# Substitutions in a minibinder against a ParE-like toxin domain

The target was a bacterial ParE-like toxin domain-containing protein.

Target sequence: MKYRATPDFWYHYRQLPNEIQELADRCYELLKQDSRYPSLHFKKVGSFWSVRIGVHYRALAVEENEDIVWFWIGTHAEYDQLLRGS

Starting binder: MLKVEKFFLNQASLFEKQLEQSKKPGSPAYKKGKKFAKKYKKRLKKAKTLSEAYKLNFEFNNFLNQFKKDVAKE

Co-folded model of the target and the binder:
């Protein structure tokens, strides 16, 4: 299983505050060590994989040919709106 | 249907809701936003690969960034 990121993910990442970018980097390193670390909340949500980036942020990925491809990162509020629709 | 299609369509729909709630229906930026959102959703529904969908969504997000700047000037 490999982790990859789309250009769109990096676009969202660059919009984040610097301290959140650093936290996301640390979460990524932890995820590579053990995807089951409880603080990550790495889990399947509908068609996506979801991970927690601190209290207020989330990242989303799709599975492509056994790879995990990260395509979005943003606030918990945006995450809820986009996954639930309305 | 591509795995990301619904998610990206929801992004566009939220943007359309914001446009509908705007105070200035005659705004050039808001008119351009309505046209872009409709065109984007149509293209997204026709996308056959994840790569096509990612590219379209990247263009949408770039448009949103410029839209926010344009509205701030009006």

None of these binders was made or assayed, so all structures and outcomes are computed predictions.

## Mutant 1: F58->L and N61->K

On binder helix 3, F58 rested on target P7, while N61 hydrogen-bonded to target D8 and touched Y11. Predicted affinity fell relative to the starting design, which remained the incumbent. No reliable pose emerged, but leucine may have covered the proline less well than a flat ring.

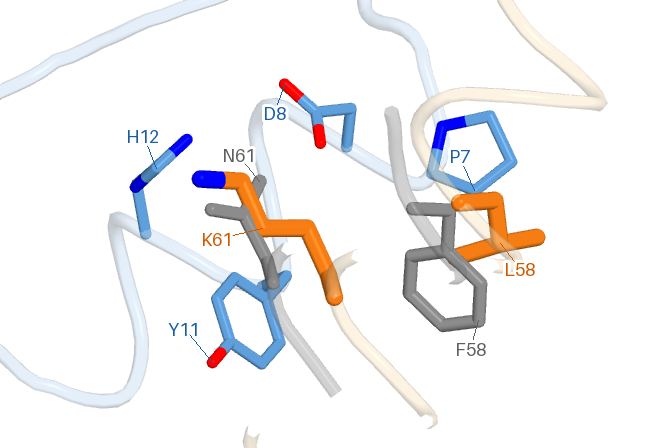
N61->K and F58->L near target P7, D8, Y11 and H12, with old side chains gray, new ones orange and target residues blue. Here and below, any dashes link polar atoms that lie close in one sampled model; some don't hold up in repeat predictions, and the text doesn't count them.

## Mutant 2: Q11->I and N62->Y

Binder Q11, on helix 1, lay against target L82; N62, on helix 3, had no consistent partner. The pair was predicted to weaken binding. The mutant could not be placed with confidence, though isoleucine's branching near the backbone may have suited the helix poorly.

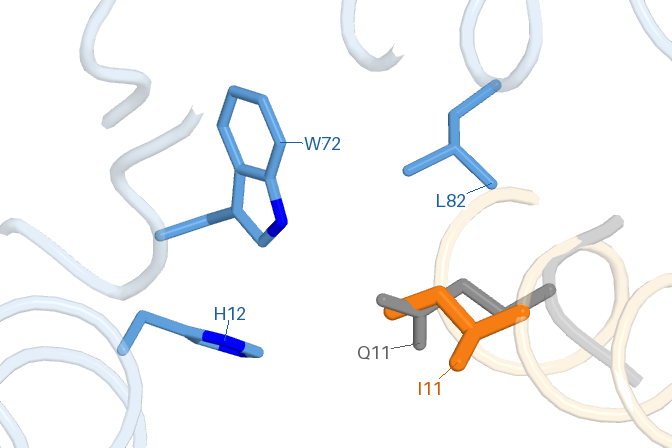
Q11->I beside target H12, W72 and L82.

## Mutant 3: N61->H and N65->D

Binder N61 contacted target D8 and Y11, and N65, a turn further along, only grazed Y11. Predicted affinity was essentially unchanged, so the incumbent stayed. H61 kept the D8 hydrogen bond and reached target H12, D65 bonded to Y11, and binder N57 bonded to D8. The extra polar contacts perhaps only repaid the cost of shedding water.

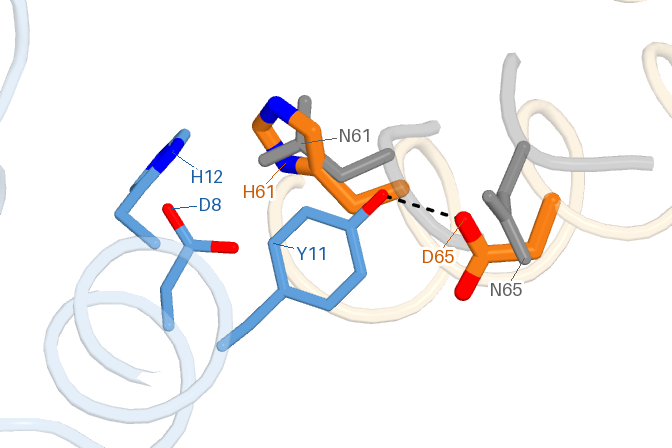
N61->H and N65->D with target D8, Y11 and H12.

## Mutant 4: F7->V and Y54->R

F7, on binder helix 1, sat among target F48, L60, F71, W72, L82 and L83. Y54, on helix 3, touched target T6 and hydrogen-bonded to E64. Predicted affinity fell sharply, and no dependable pose remained. Valine probably underfilled the hydrophobic pocket, although the arginine could also have hurt.

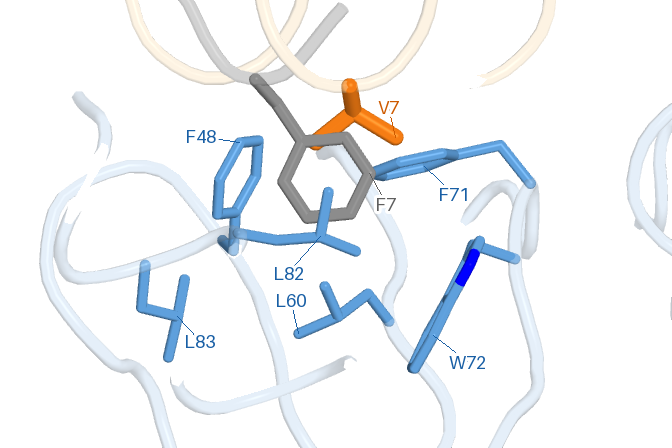
F7->V among target F48, L60, F71, W72, L82 and L83.

## Mutant 5: L50->F and N62->E

On binder helix 3, L50 leaned on target E64, while N62 made no lasting contact. This mutant was predicted to bind more weakly. Its placement was uncertain, so crowding by the phenylalanine is only a guess.

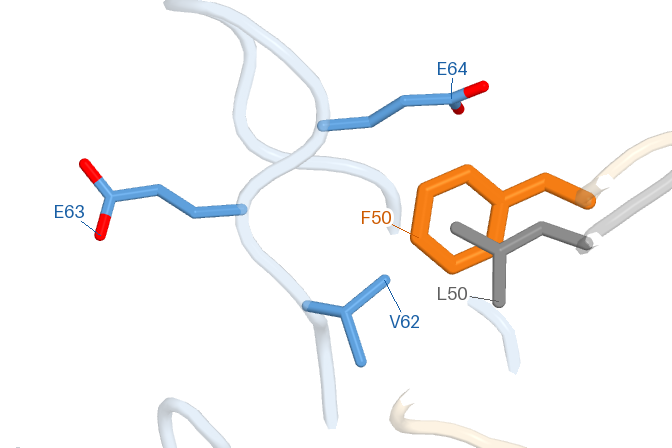
L50->F near target V62, E63 and E64.

## Mutant 6: Q11->D and L50->V

Binder Q11 and L50 touched target L82 and E64, respectively. These substitutions were predicted to weaken binding greatly. There was no trustworthy pose to inspect, but both new residues are poorer helix formers, and aspartate would have put a charge beside a leucine.

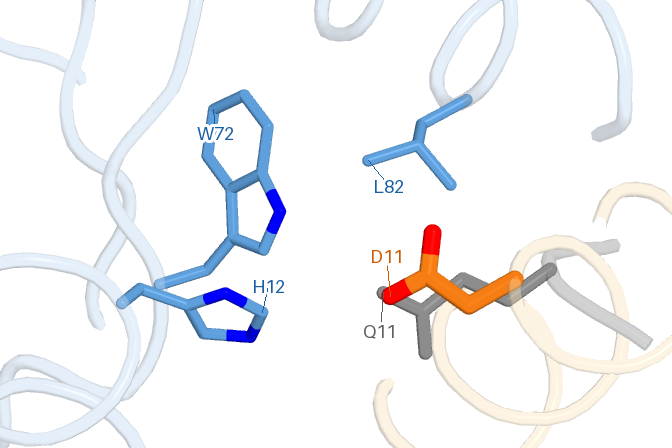
Q11->D beside target H12, W72 and L82.

## Mutant 7: K3->V and V4->F

Early in binder helix 1, K3 touched target S47 and V62 and hydrogen-bonded to the E63 backbone, while V4 met target F71. Predicted affinity dropped steeply. The binding geometry was unresolved; a ring at position 4 may have been too bulky.

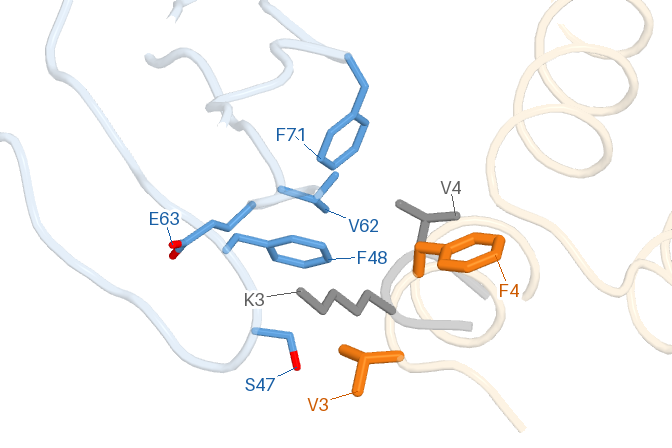
K3->V and V4->F, overlaid on the earlier design's pose, with target S47, F48, V62, E63 and F71.

## Mutant 8: Q11->M and N61->L

Binder Q11 lay on target L82, and N61 bonded to target D8 while touching Y11. The mutant was predicted to bind far more tightly and became the incumbent.

M11 still met L82. L61 lay across target D8, Y11 and H12, its backbone hydrogen-bonding to Y11. Binder N10 also reached target G85, while binder N57 bonded to D8 and F58 touched it. Nonpolar side chains likely buried against the leucine and aromatic rings more cheaply than amides had, with N57 taking over as the aspartate's partner. Neither substitution could be credited alone.

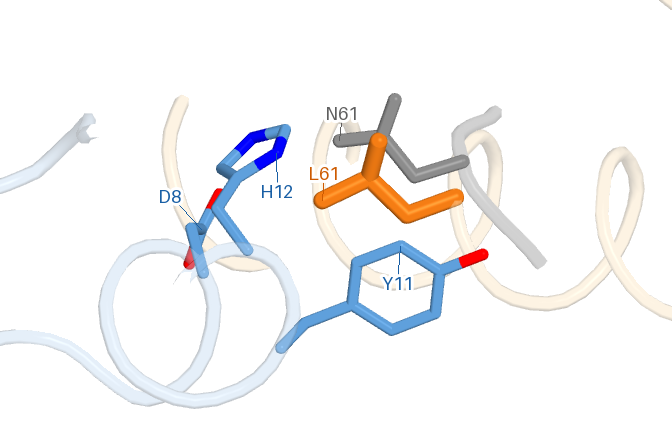
N61->L with target D8, Y11 and H12.

## Mutant 9: N57->Y and N65->L

Binder N57 now hydrogen-bonded to target D8, and N65 rested on target Y11. Predicted affinity fell far below the new incumbent's. No convincing pose was found, but tyrosine may have crowded D8 or left its carboxylate without a partner.

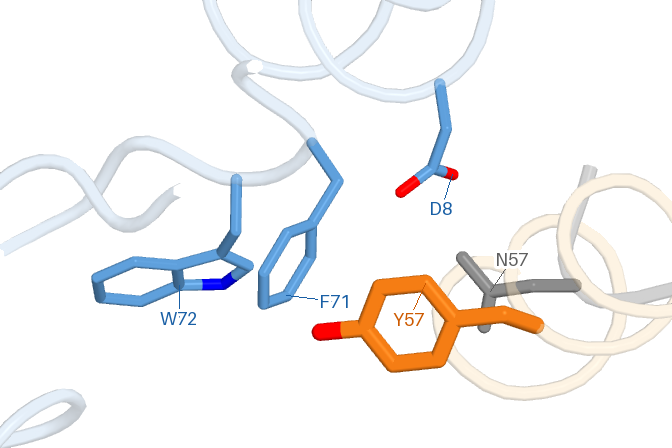
N57->Y near target D8, F71 and W72.

## Mutant 10: F7->L and N65->L

Binder F7 occupied the hydrophobic pocket, and N65 touched target Y11. Binding was predicted to weaken severely, with no settled pose. Leucine probably could not replace the ring's broad surface, though N65->L, shared with the previous mutant, might have contributed to both losses.

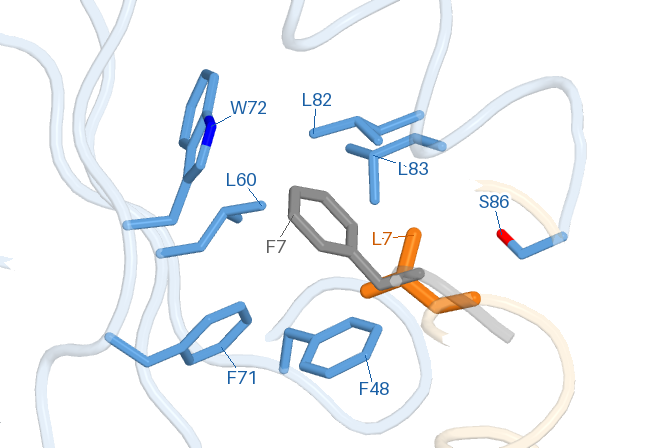
F7->L among target F48, L60, F71, W72, L82 and L83.

## Mutant 11: Y54->F and N65->D

Binder Y54 touched target T6 and V69 and bonded to E64; N65 lay against target Y11. Predicted affinity rose, and both substitutions were carried forward.

F54 gave up the E64 bond but added target F71 to its contacts. D65 hydrogen-bonded to Y11, and binder N10 to the target's G85 backbone. A carboxylate is a good acceptor for a tyrosine hydroxyl, which may have helped, although D65 had brought no net gain alongside H61.

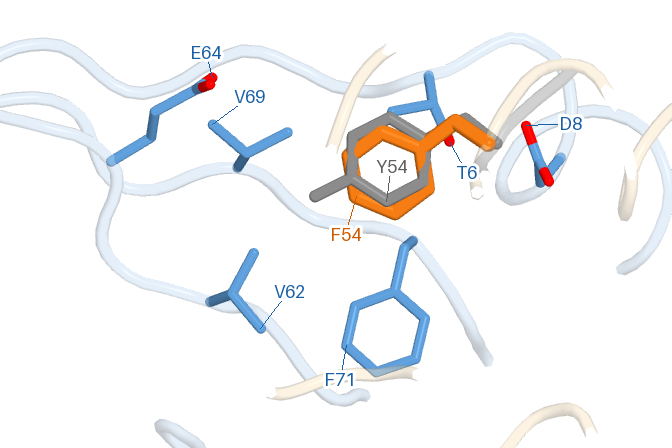
Y54->F near target T6, E64, V69 and F71.

## Mutant 12: F54->Y and F58->Y

Binder F54 contacted target T6, V69 and F71, and F58 covered target P7 and D8. The mutant was predicted to bind about as tightly as the incumbent, which was retained. Y54 traded F71 for the E64 bond, and Y58 kept its predecessor's contacts. Both sites seemed to tolerate a hydroxyl, so its removal alone may not explain the previous gain.

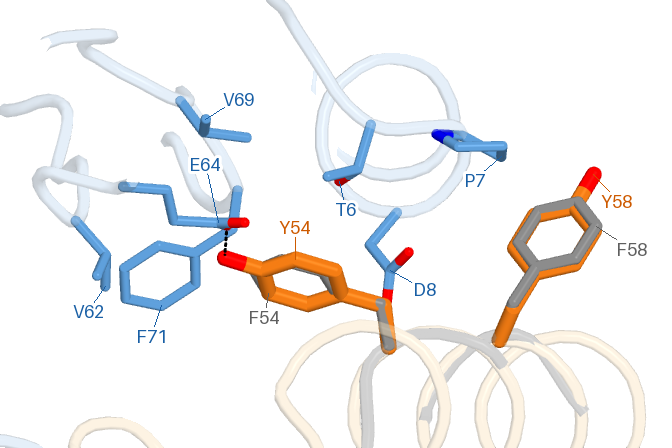
F54->Y and F58->Y with target T6, P7, D8, E64, V69 and F71.

## Mutant 13: F7->W and F54->H

Binder F7 filled the pocket, and F54 lay on target T6, V69 and F71. A large fall in predicted affinity followed. W7 kept the pocket contacts and added target Y79; H54 lost V69 and bonded to target D8. The binder's N10 and F58 lost their bonds to target G85 and D8. The larger indole may have shifted the helices, or histidine may have been too polar.

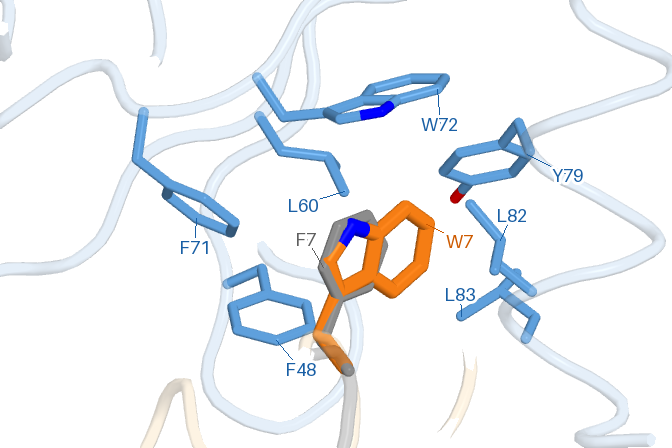
F7->W among target F48, L60, F71, W72, Y79, L82 and L83.

## Mutant 14: V4->M and M11->V

Binder V4 touched target F71, and M11 touched target L82. The mutant was predicted to bind much more weakly. Both contacts survived and M4 added target V62, so the contacts did not explain the loss. It did echo earlier results with bulk at position 4 and branching at 11.

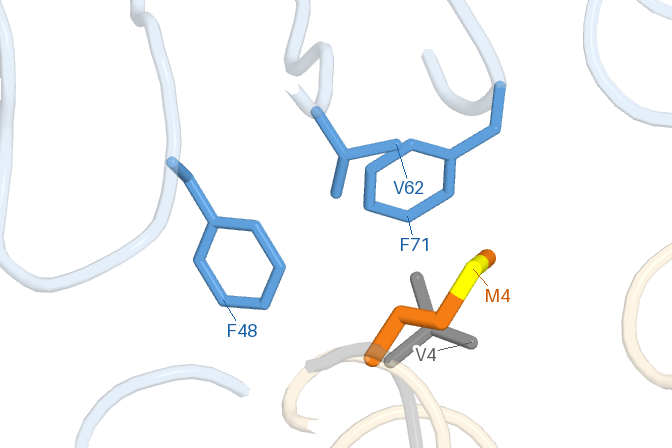
V4->M near target F48, V62 and F71.

## Mutant 15: F8->Y and F54->L

Binder F8 and F54 both met target F71, with F54 also on T6 and V69. The substitutions were predicted to weaken binding. Y8 held F71, but L54 kept only T6, suggesting that position 54 needed a ring's reach. Elsewhere, binder N10 traded its G85 bond for contact with target L82, L50 reached target V62, and K6 left target S86.

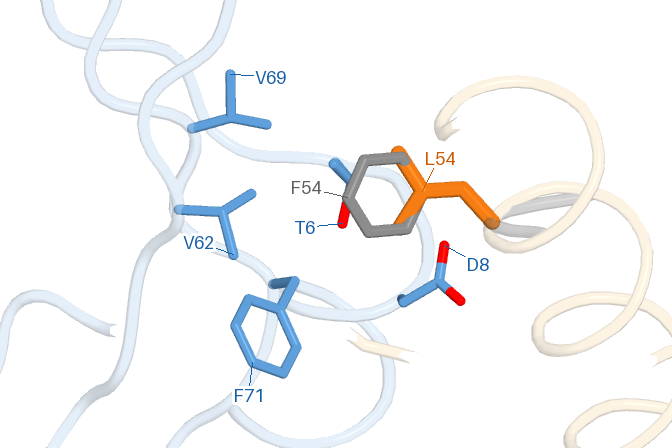
F54->L near target T6, V62, V69 and F71.

## Mutant 16: K3->P and L50->N

Binder K3 contacted target S47, V62 and the E63 backbone, while L50 rested on target E64. This pair was predicted to strengthen binding and gave a new incumbent.

P3 lay against target S47 and F48, and N50 added a hydrogen bond to E64, although the bonds to target E63 and G85 were lost. Proline is often tolerated in a helix's first turn, and an amide plausibly suited the glutamate better than leucine did. Either could have driven the gain.

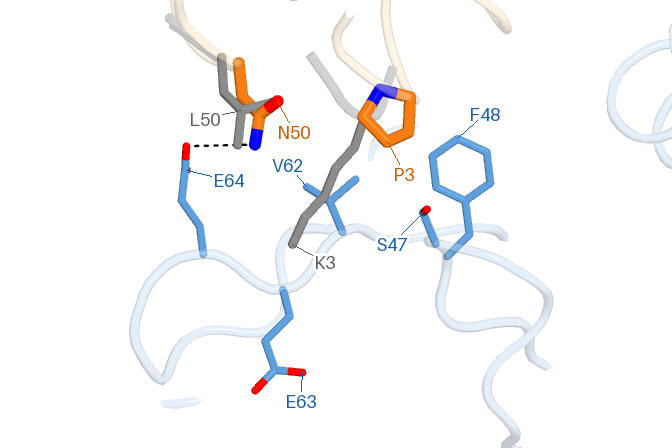
K3->P and L50->N with target S47, F48, V62, E63 and E64.

## Mutant 17: F54->N and F58->I

Binder F54 now touched target T6, V62 and F71, and F58 covered target P7 and D8. Predicted affinity plunged. No reliable pose was obtained, but removing both rings probably stripped helix 3 of much of its packing surface.

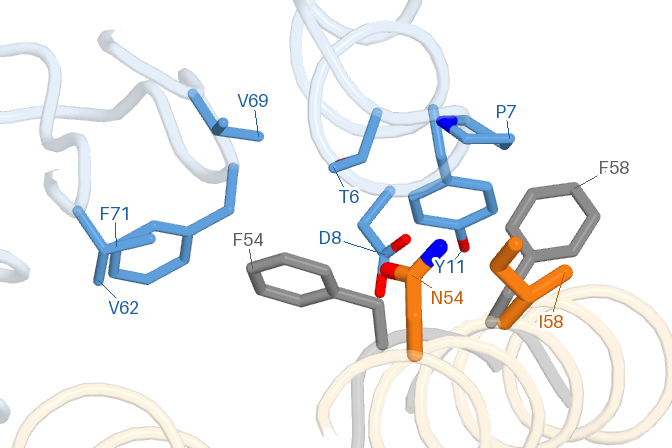
F54->N and F58->I, overlaid on the earlier design's pose, with target T6, P7, D8, V62 and F71.

## Mutant 18: M11->Q and L61->N

Binder M11 met target L82, and L61 spanned target D8, Y11 and H12. Restoring the original amides was predicted to weaken binding, so the incumbent stood. N61 regained its D8 bond but left H12; binder N57 merely touched D8, and F58 no longer packed against it. This supported a preference for the nonpolar pair without separating the two.

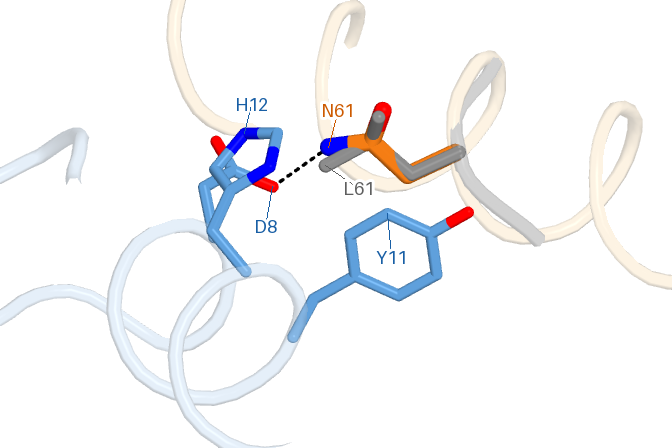
L61->N with target D8, Y11 and H12.

## What the predictions favored

The best design was mutant 16, predicted to bind far more tightly than the start, with a confidently modelled interface. It carried K3->P, Q11->M, L50->N, Y54->F, N61->L and N65->D.

Final binder: MLPVEKFFLNMASLFEKQLEQSKKPGSPAYKKGKKFAKKYKKRLKKAKTNSEAFKLNFEFLNFLDQFKKDVAKE

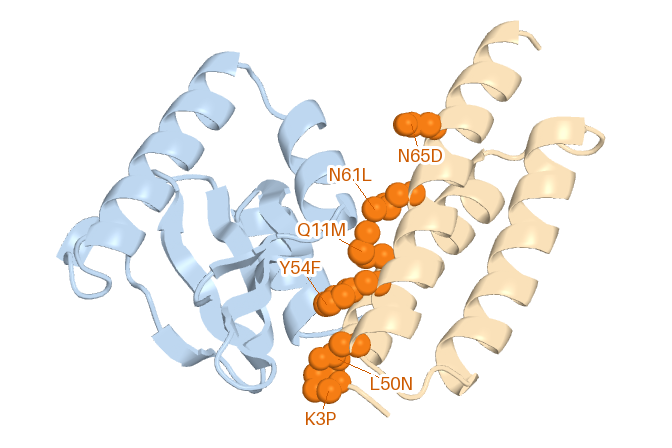
The final complex, with the target pale blue, the binder pale orange and side chains that differ from the start as orange spheres.

Because substitutions came in pairs, preferences at single positions are inferences. On binder helix 1, the predictions favored phenylalanine at 7 in the pocket around target F48, F71 and W72, a compact valine at 4, and a flexible, nonpolar methionine at 11 against target L82. Proline fitted at 3.

On helix 3, they favored phenylalanine or tyrosine at 54 and 58 over target T6 and P7, and leucine at 61 against target Y11 and H12. Short polar residues suited sites with a hydrogen-bond partner: N50 for target E64, N57 for target D8 and D65 for target Y11.

The predictions argued against resizing binder F7, enlarging V4 or N57, placing a beta-branched or charged residue at 11, putting leucine at 65, or removing the rings at 54 and 58. Additional contacts alone did not ensure higher predicted affinity.